Mutations in an antibody Fv against a VRR-NUC domain-containing protein

The target, a VRR-NUC domain-containing protein from Candidatus Fonsibacter lacus: MRYAKRRDNNHAEIVAALRKTGFEVIDFASAGHDIPDLLAIKPLRDGVAWAVWVEVKAKGGRLSDGQKRFQAIFQPRGEWYEARDAEEAVATLQAMYLKALHTEECV

The starting Fv, with heavy (H:) and light (L:) chains each numbered sequentially: VH: QVQLVQSGAEVAKPGTSVKLSCKASGYTFTDYLIQWVKQRPGQGLEWIGTILPDEGLAGYAQKFQGKATLTADKSSKTVYMHLSSLASEDSAVYYCARRRIAGSDKTSYWGQGTSVTVSS VL: DIVMTQSHLSMSTSLGDPVSITCKASQDIVNLLAWYQQKPGQSPRRLIYSASNRDIGVPDRFTGSGAGTDFTFTISSVQAEDLAVYYCQQDLDLPLTFGGGTKLEIK

Co-folded model of the target and the binder:
């Protein structure tokens, strides 16, 4: 039982949906060390990518102290989000990616 | 209590334009997308576009590129849809609806609809 | 664009009987499928999101199932107030397209 982080019934659906919307998704669910479940990556421009951590929450899930520390580093940067289902993940990441593209175009 | 209140019915001549409004209340306006949907009399639902009110960024179905323009006013918590070059096929009821981005509230909310009649 | 197809324009049923309405997506949308009810003269109301989750306040007789490209909406025991048109909508990718609708008529 200690060989992998908890996977809920929505995990595979979130990964599949994000990939179908053009994100490269790295699944860290079995990595341990309070690392968020997923890293989602999408190009902004040549040589630059937008990368964001996604914590997959089961119904009623709580963050550990290590996960909260990770959140505190990345959430203020717009690089950390929670998702309970694929619809939430896709809506959030697509909107925030468009926001990132808009900011980059002003340079 | 979440509400989306839309502007009143419009009657317009072909070739003119109208601007419809959707006023939000009861939630943090900039935390959600607003989408717009068209329904012609006796017809189905047709997705027009969506706007992120925080940045004013909008996306449209290809059919509505150049026809519809979405804007947002954060101070009045209102989204607007401008319909240009009106024709008879633009006669419809237009709905706004909230779509979540992030957060805990999954409840769907729709405005009451605005009827637009283009008479020649 | 992802095309959503509801093969039946209308269906007739009797009070108390079960009914199922189908929706097919032109490509794999995972579970990002919503079902809407629109009663005569009213705004659409979302009943089901993410293929199978009921919205708050939606009666237990309304259920959704399916994944990938094939989805089913079921009313286990039709009530008089269920007279409406039912639409599916995909939430995976813009434009967020609707099915053509299925009108439920009560004999």
């Amino acid at each position: 039982m200690r060989y992998a982080k908890r996977r809920d019934n929505n995990h595979a659906e979130i990964v599949a949906a994000l990939r179908k919307t053009g994100f490269e998704v790295i699944d860290f669910a079995s990595a341990g060390h309070d690392i968020p479940d997923l890293l989602a990556i999408k190009p902004l421009r040549d040589g630059v990518a937008w990368a964001v951590w996604v914590e997959v929450k089961a119904k009623g899930g709580r963050l550990s102290d290590g996960q909260k520390r990770f959140q505190a580093i990345f959430q203020p940067r717009g690089e950390w989000y929670e998702a309970r289902d694929a619809e939430e993940a896709v809506a959030t990441l697509q909107a925030m990616y468009l926001k990132a593209l808009h900011t980059e175009e002003c340079v | 209590q979440v509400q989306l209140v839309q502007s009143g019915a419009e009657v317009a001549k072909p070739g003119t334009s109208v601007k419809l409004s959707c006023k939000a209340s009861g939630y943090t306006f900039t935390d959600y997308l607003i989408q717009w949907v068209k329904q012609r009399p006796g017809q189905g639902l047709e997705w027009i576009g969506t706007i992120l009110p925080d940045e004013g960024l909008a996306g449209y179905a290809q059919k509505f590129q150049g026809k519809a323009t979405l804007t947002a006013d954060k101070s009045s918590k209102t989204v607007y849809m401008h319909l240009s070059s009106l024709a008879s096929e633009d006669s419809a009821v237009y709905y706004c609806a909230r779509r979540r981005i992030a957060g805990s509230d999954k409840t769907s909310y729709w405005g009451q609809g605005t009827s637009v009649t283009v008479s020649s | 664009d992802i095309v959503m197809t509801q093969s039946h324009l209308s269906m007739s049923t009797s009070l108390g009987d079960p009914v199922s309405i189908t929706c097919k997506a032109s490509q794999d949308i995972v579970n990002l499928l919503a079902w809407y009810q629109q009663k005569p003269g009213q705004s659409p109301r979302r009943l089901i999101y993410s293929a199978s989750n009921r919205d708050i306040g939606v009666p237990d007789r309304f259920t959704g199932s399916g994944a990938g490209t094939d989805f089913t909406f079921t009313i286990s025991s039709v009530q008089a107030e269920d007279l409406a048109v039912y639409y599916c909508q995909q939430d995976l990718d813009l434009p967020l397209t609707f099915g053509g609708g299925t009108k439920l008529e009560i004999k």

All structures and binding effects here are model predictions, and none was measured experimentally.

In the first trial, the variant carrying L:p.Asp28Tyr and L:p.Val30Tyr was predicted to bind far worse than its parent, the starting design. In CDR-L1, L:Asp28 had formed a salt bridge with target Lys20, and L:Val30 had rested against target Glu13, Ala16, Ala17 and Lys20. The variant could not be placed reliably, perhaps because of the lost charge, the added bulk or both.

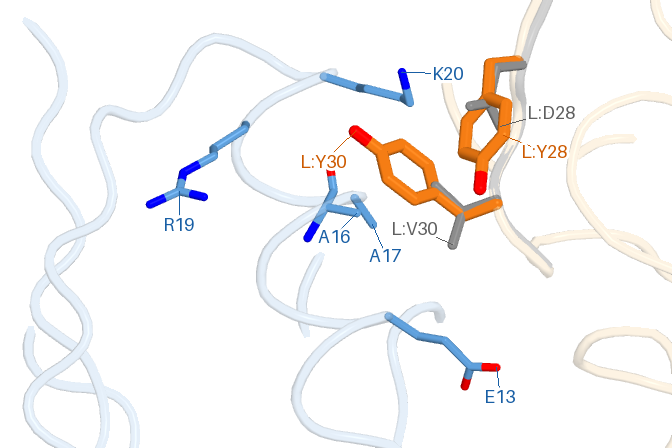
L:p.Asp28Tyr and L:p.Val30Tyr overlaid on the parent's pose near target Glu13, Ala17 and Lys20, with old side chains gray, new ones orange and target residues blue. In every panel, a dashed line is a polar contact in that particular model; the discussion ignores those that don't recur across predictions.

For H:p.Leu57Ile, in CDR-H2, the computed effect was favorable. Leucine had rested on target His102, whereas isoleucine also reached Leu98 and Lys99, and H:Ile101 gained contact with target Ala91. Branching nearer the backbone probably fitted this stretch of helix better. This variant became the parent.

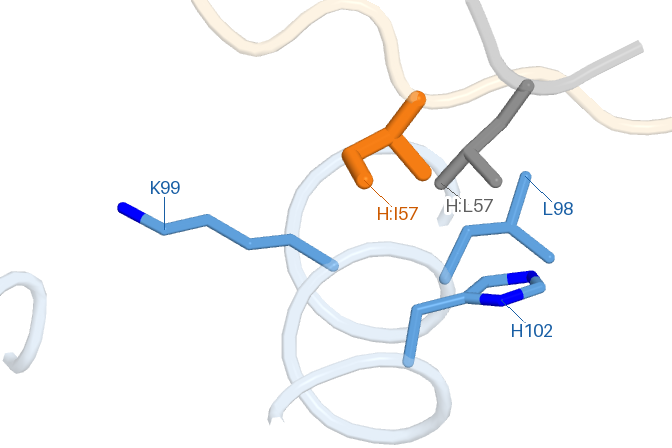
H:p.Leu57Ile beside target Leu98, Lys99 and His102.

In silico, H:p.Gly103Ser together with L:p.Asn31His lowered affinity. The backbone hydrogen bond from H:Gly103, in CDR-H3, to target Glu88 gave way to a glancing contact. L:His31 lay against target Glu13 without the asparagine's hydrogen bond. Either loss could have mattered, and neither mutation was kept.

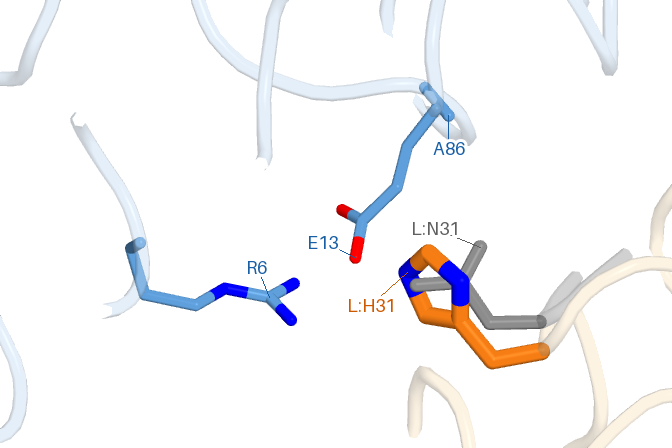
L:p.Asn31His with target Arg6, Glu13 and Ala86.

Given H:p.Ile57Leu and H:p.Ala58Val, predicted binding dropped sharply, and no dependable pose emerged. The first mutation simply restored the starting sequence, which had docked, so the valine was implicated. H:Ala58 had made no stable target contact, suggesting that a branched residue there disturbed the loop itself.

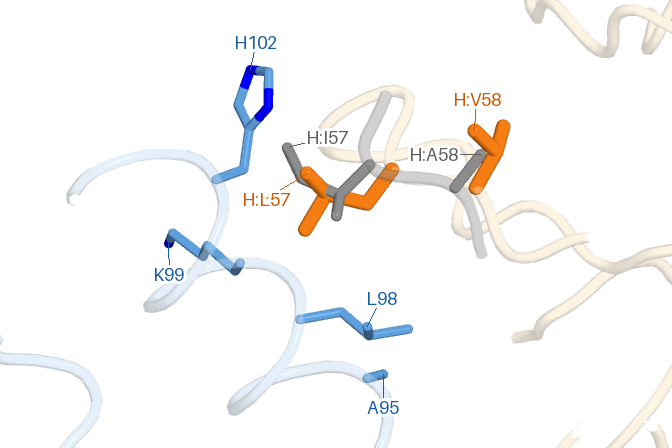
H:p.Ile57Leu and H:p.Ala58Val near target Leu98, Lys99 and His102.

The modelled effect of H:p.Leu33Glu was strongly unfavorable. This CDR-H1 leucine had covered target Ala95, while glutamate only grazed Ala91 and Ala95, and contacts elsewhere fell away, including H:Ile101 against target Thr92. Alanines offer a carboxylate no partner, so burying one there was probably costly.

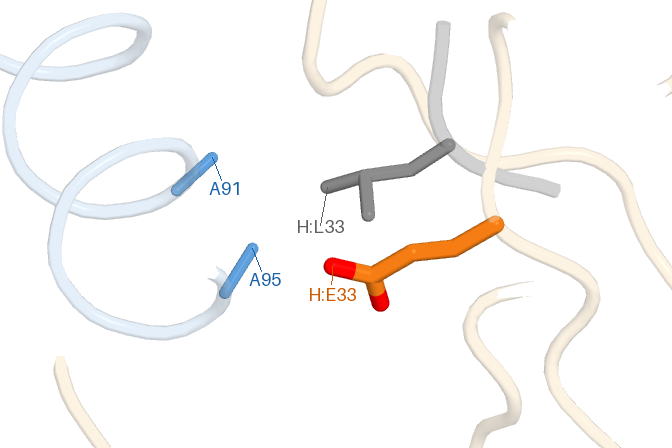
H:p.Leu33Glu facing target Ala91 and Ala95.

The L:p.Asp93Ser variant was predicted to bind worse. Both the aspartate and the serine at this CDR-L3 position only brushed target Gln94, so the contacts did not explain the result.

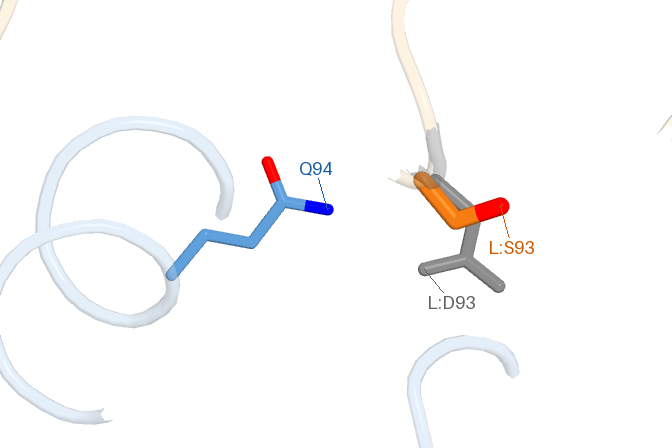
L:p.Asp93Ser beside target Gln94.

For L:p.Asp91Val, also in CDR-L3, the prediction was favorable. The aspartate had sat close to target Glu87, one negative charge against another. Valine lay against that same glutamate, presumably replacing repulsion with a nonpolar contact. This variant took over as the parent.

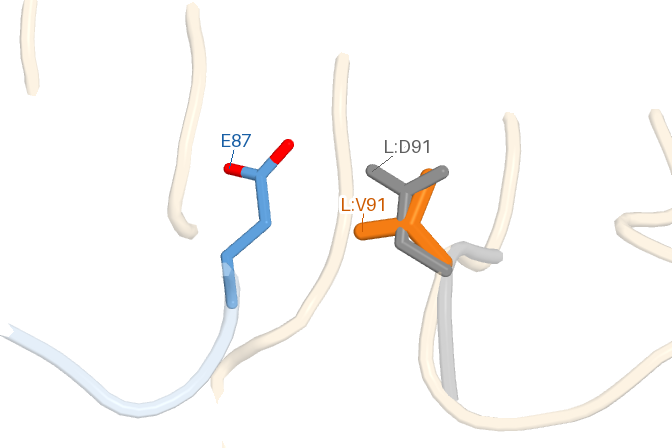
L:p.Asp91Val beside target Glu87.

In silico, L:p.Leu94Phe left affinity about the same. The ring kept leucine's contact with target Gln94 and extended to Leu98. There seemed to be room for a larger side chain but little reward for it, and the parent stayed.

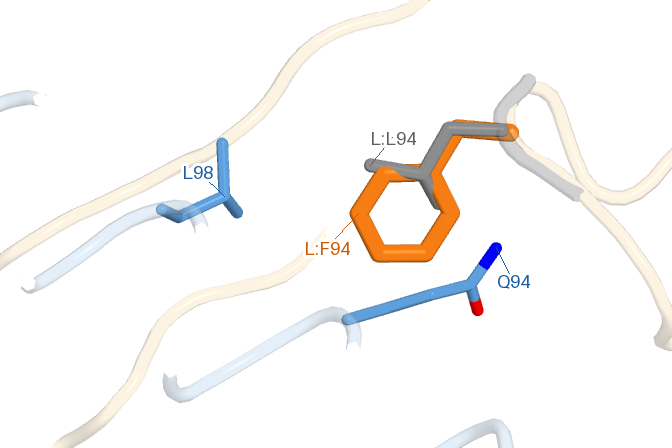
L:p.Leu94Phe with target Gln94 and Leu98.

With H:p.Gly103Asp, computed binding fell steeply. Glycine had made only faint contact with target Arg84 and Glu88, whereas aspartate formed a salt bridge with the former and a backbone hydrogen bond to the latter. However, H:Ala102 lost target Thr92, and H:Ser104 lost its backbone hydrogen bond to target Arg84. The loop may have needed glycine's flexibility, and the new acid may also have sat poorly beside Glu88.

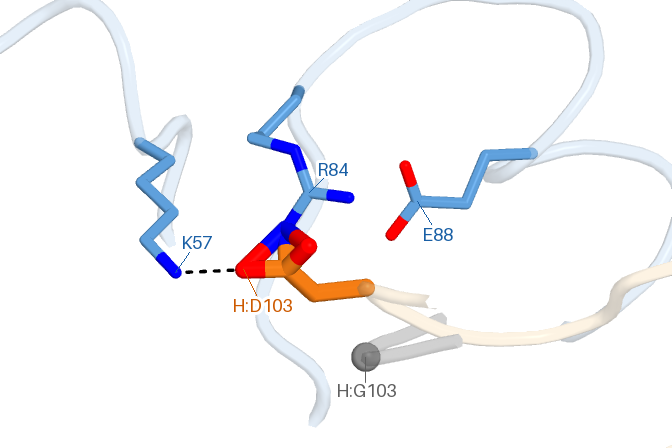
H:p.Gly103Asp among target Lys57, Arg84 and Glu88.

The predicted effect of H:p.Ile57Gln was unfavorable. Glutamine kept target Leu98 but let go of Lys99 and His102, and the salt bridge to target Lys99 passed from H:Glu55 to H:Asp54. A flexible polar side chain apparently covered this surface less well than isoleucine.

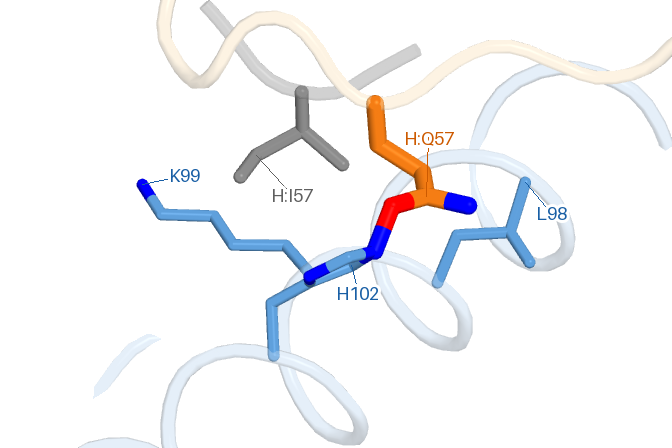
H:p.Ile57Gln beside target Leu98, Lys99 and His102.

The variant with H:p.Gly59Ser and H:p.Ile101Met was predicted to bind better. H:Ser59, like the glycine, only skimmed target Leu98. In CDR-H3, isoleucine's firm contact with target Ala91 and Thr92 became methionine's light contact with Arg84, Glu88, Thr92 and Ala95. L:Asn31 settled against target Glu13, while L:Leu94 lost target Gln94. These changes gave no clear explanation, and neither mutation could be credited alone. Both passed into the new parent.

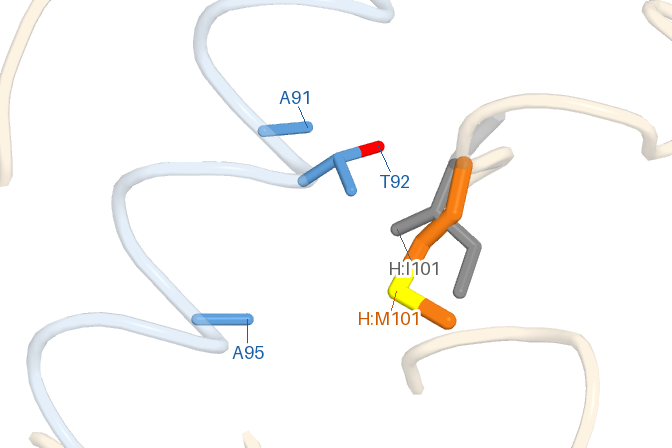
H:p.Ile101Met near target Ala91, Thr92 and Ala95.

For H:p.Ala58Pro with H:p.Met101Pro, the computed outcome was very unfavorable. H:Pro58 made no lasting target contact, just like the alanine. H:Pro101 sat more closely than methionine on target Ala91 and Thr92, with backbone hydrogen bonding to Thr92, but H:Leu52 lost target Met96 and H:Arg100 lost its close fit against target Glu87. Either proline could have strained its loop.

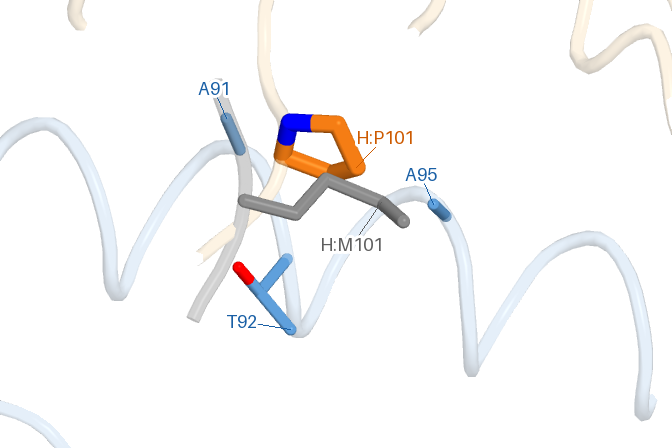
H:p.Met101Pro near target Ala91, Thr92 and Ala95.

In silico, H:p.Met101Thr plus L:p.Tyr49Pro greatly lowered affinity. Threonine kept only weak contact with target Glu88 and Thr92, and the framework proline gave up tyrosine's light touch on target Asp85 and Glu87. H:Leu52 shifted from target Met96 to Ala95. Proline may have distorted the framework leading into CDR-L2, though its effect could not be separated from threonine's.

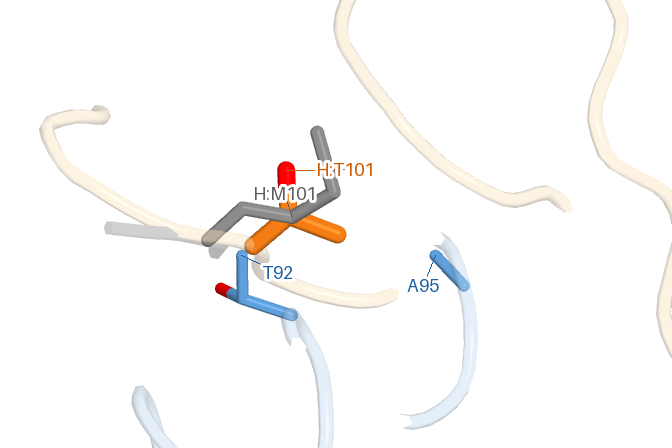
H:p.Met101Thr with target Thr92 and Ala95.

Given H:p.Ile57Tyr and H:p.Arg100Lys, predicted binding dropped. Tyrosine held target His102 but not Leu98. H:Arg100 had formed salt bridges with target Asp85, Glu87 and Glu88, and lysine lost the one to Glu87, while H:Lys106 lost its own to target Asp85. Arginine's broad guanidinium may span this acidic cluster better, but the tyrosine could equally have been responsible.

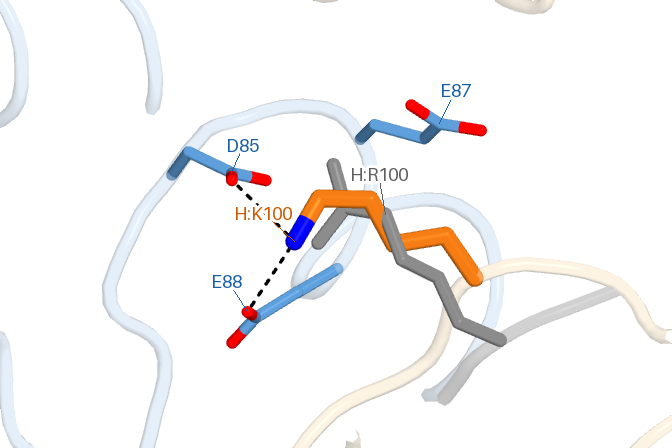
H:p.Arg100Lys with target Asp85, Glu87 and Glu88.

The modelled effect of L:p.Leu92Ser was strongly unfavorable. The backbone hydrogen bond to target Gln94 survived, but leucine's contacts with target Ala17, Lys20 and Thr21 vanished, and L:Val30 and L:Asn31 loosened from target Glu13. Serine was probably too small and polar to hold CDR-L3 against this helix.

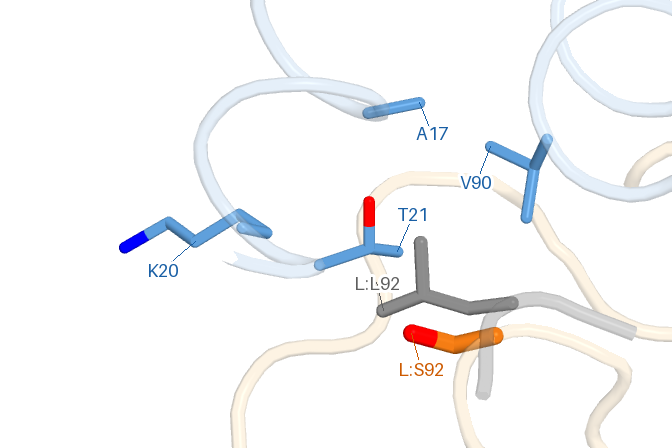
L:p.Leu92Ser with target Ala17, Lys20, Thr21 and Val90.

The L:p.Leu32Phe variant was predicted to bind far worse. Leucine had nestled between two target helices, touching Ala17 on one and Ala86, Glu87 and Val90 on the other. With phenylalanine the pose became uncertain, suggesting that a rigid ring did not fit there.

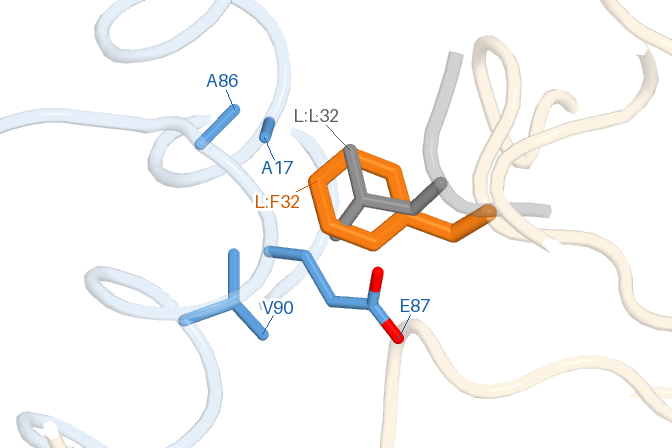
L:p.Leu32Phe among target Ala17, Ala86, Glu87 and Val90.

For L:p.Leu32Asn with L:p.Leu92Gly, the prediction was very unfavorable. Both leucines had met target Ala17 and the surface around it, but neither replacement held any steady contact, and the binder shifted its pose. Removing both nonpolar side chains likely left the light chain without an anchor.

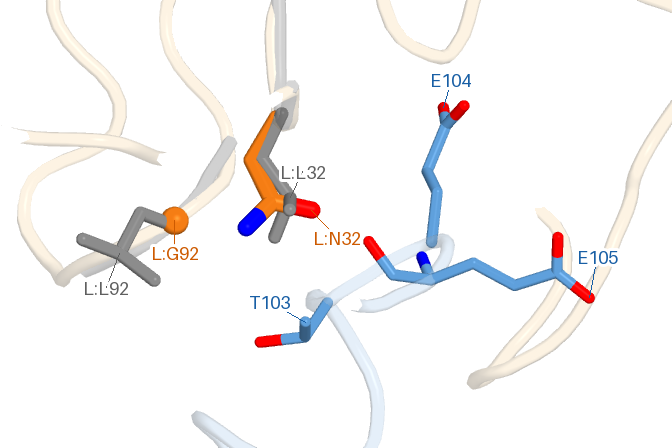
L:p.Leu32Asn and L:p.Leu92Gly, with the parent overlaid on the variant's pose, near target Thr103, Glu104 and Glu105.

The best design overall carried H:p.Leu57Ile, H:p.Gly59Ser, H:p.Ile101Met and L:p.Asp91Val. It was predicted to bind far better than the start, with a confidently modelled interface.

Its sequence: VH: QVQLVQSGAEVAKPGTSVKLSCKASGYTFTDYLIQWVKQRPGQGLEWIGTILPDEGIASYAQKFQGKATLTADKSSKTVYMHLSSLASEDSAVYYCARRRMAGSDKTSYWGQGTSVTVSS VL: DIVMTQSHLSMSTSLGDPVSITCKASQDIVNLLAWYQQKPGQSPRRLIYSASNRDIGVPDRFTGSGAGTDFTFTISSVQAEDLAVYYCQQVLDLPLTFGGGTKLEIK

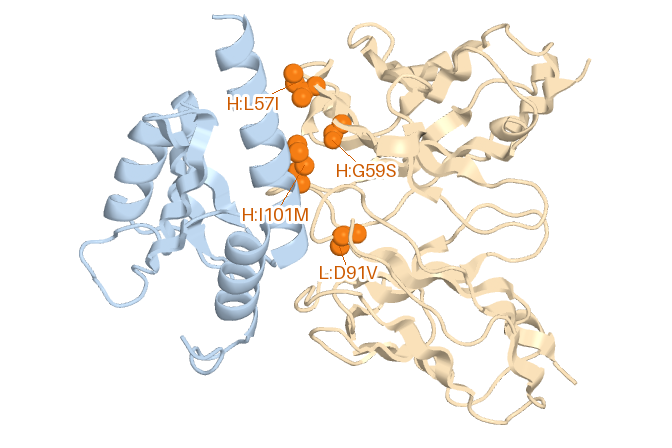
The final complex, with the target pale blue, the binder pale orange and side chains that differ from the start as orange spheres.

Taken together, the predictions favored medium-sized aliphatic side chains on the target's helices: leucines at L:32 and L:92 around target Ala17, Thr21 and Val90, leucine at H:33 near target Ala95, and isoleucine at H:57 against target Leu98 and His102. Polar replacements fared poorly at all of these positions, as did a ring at L:32. The acidic cluster of target Asp85, Glu87 and Glu88 was best met by the basic H:Arg100 and H:Lys106, with valine in place of an acid at L:91. The best design also retained the salt bridges from L:Asp28 to target Lys20 and from H:Glu55 to target Lys99, along with L:Val30 and L:Asn31 at target Glu13, although none was tested alone.

The predictions also favored keeping H:Ala58, H:Gly103 and L:Asp93, despite their sparse side-chain contacts, and supported H:Ser59 and H:Met101 only as a pair. They argued against paired tyrosines in CDR-L1, cast doubt on new prolines, and gave no reason to value an added salt bridge that cost a loop its existing fit.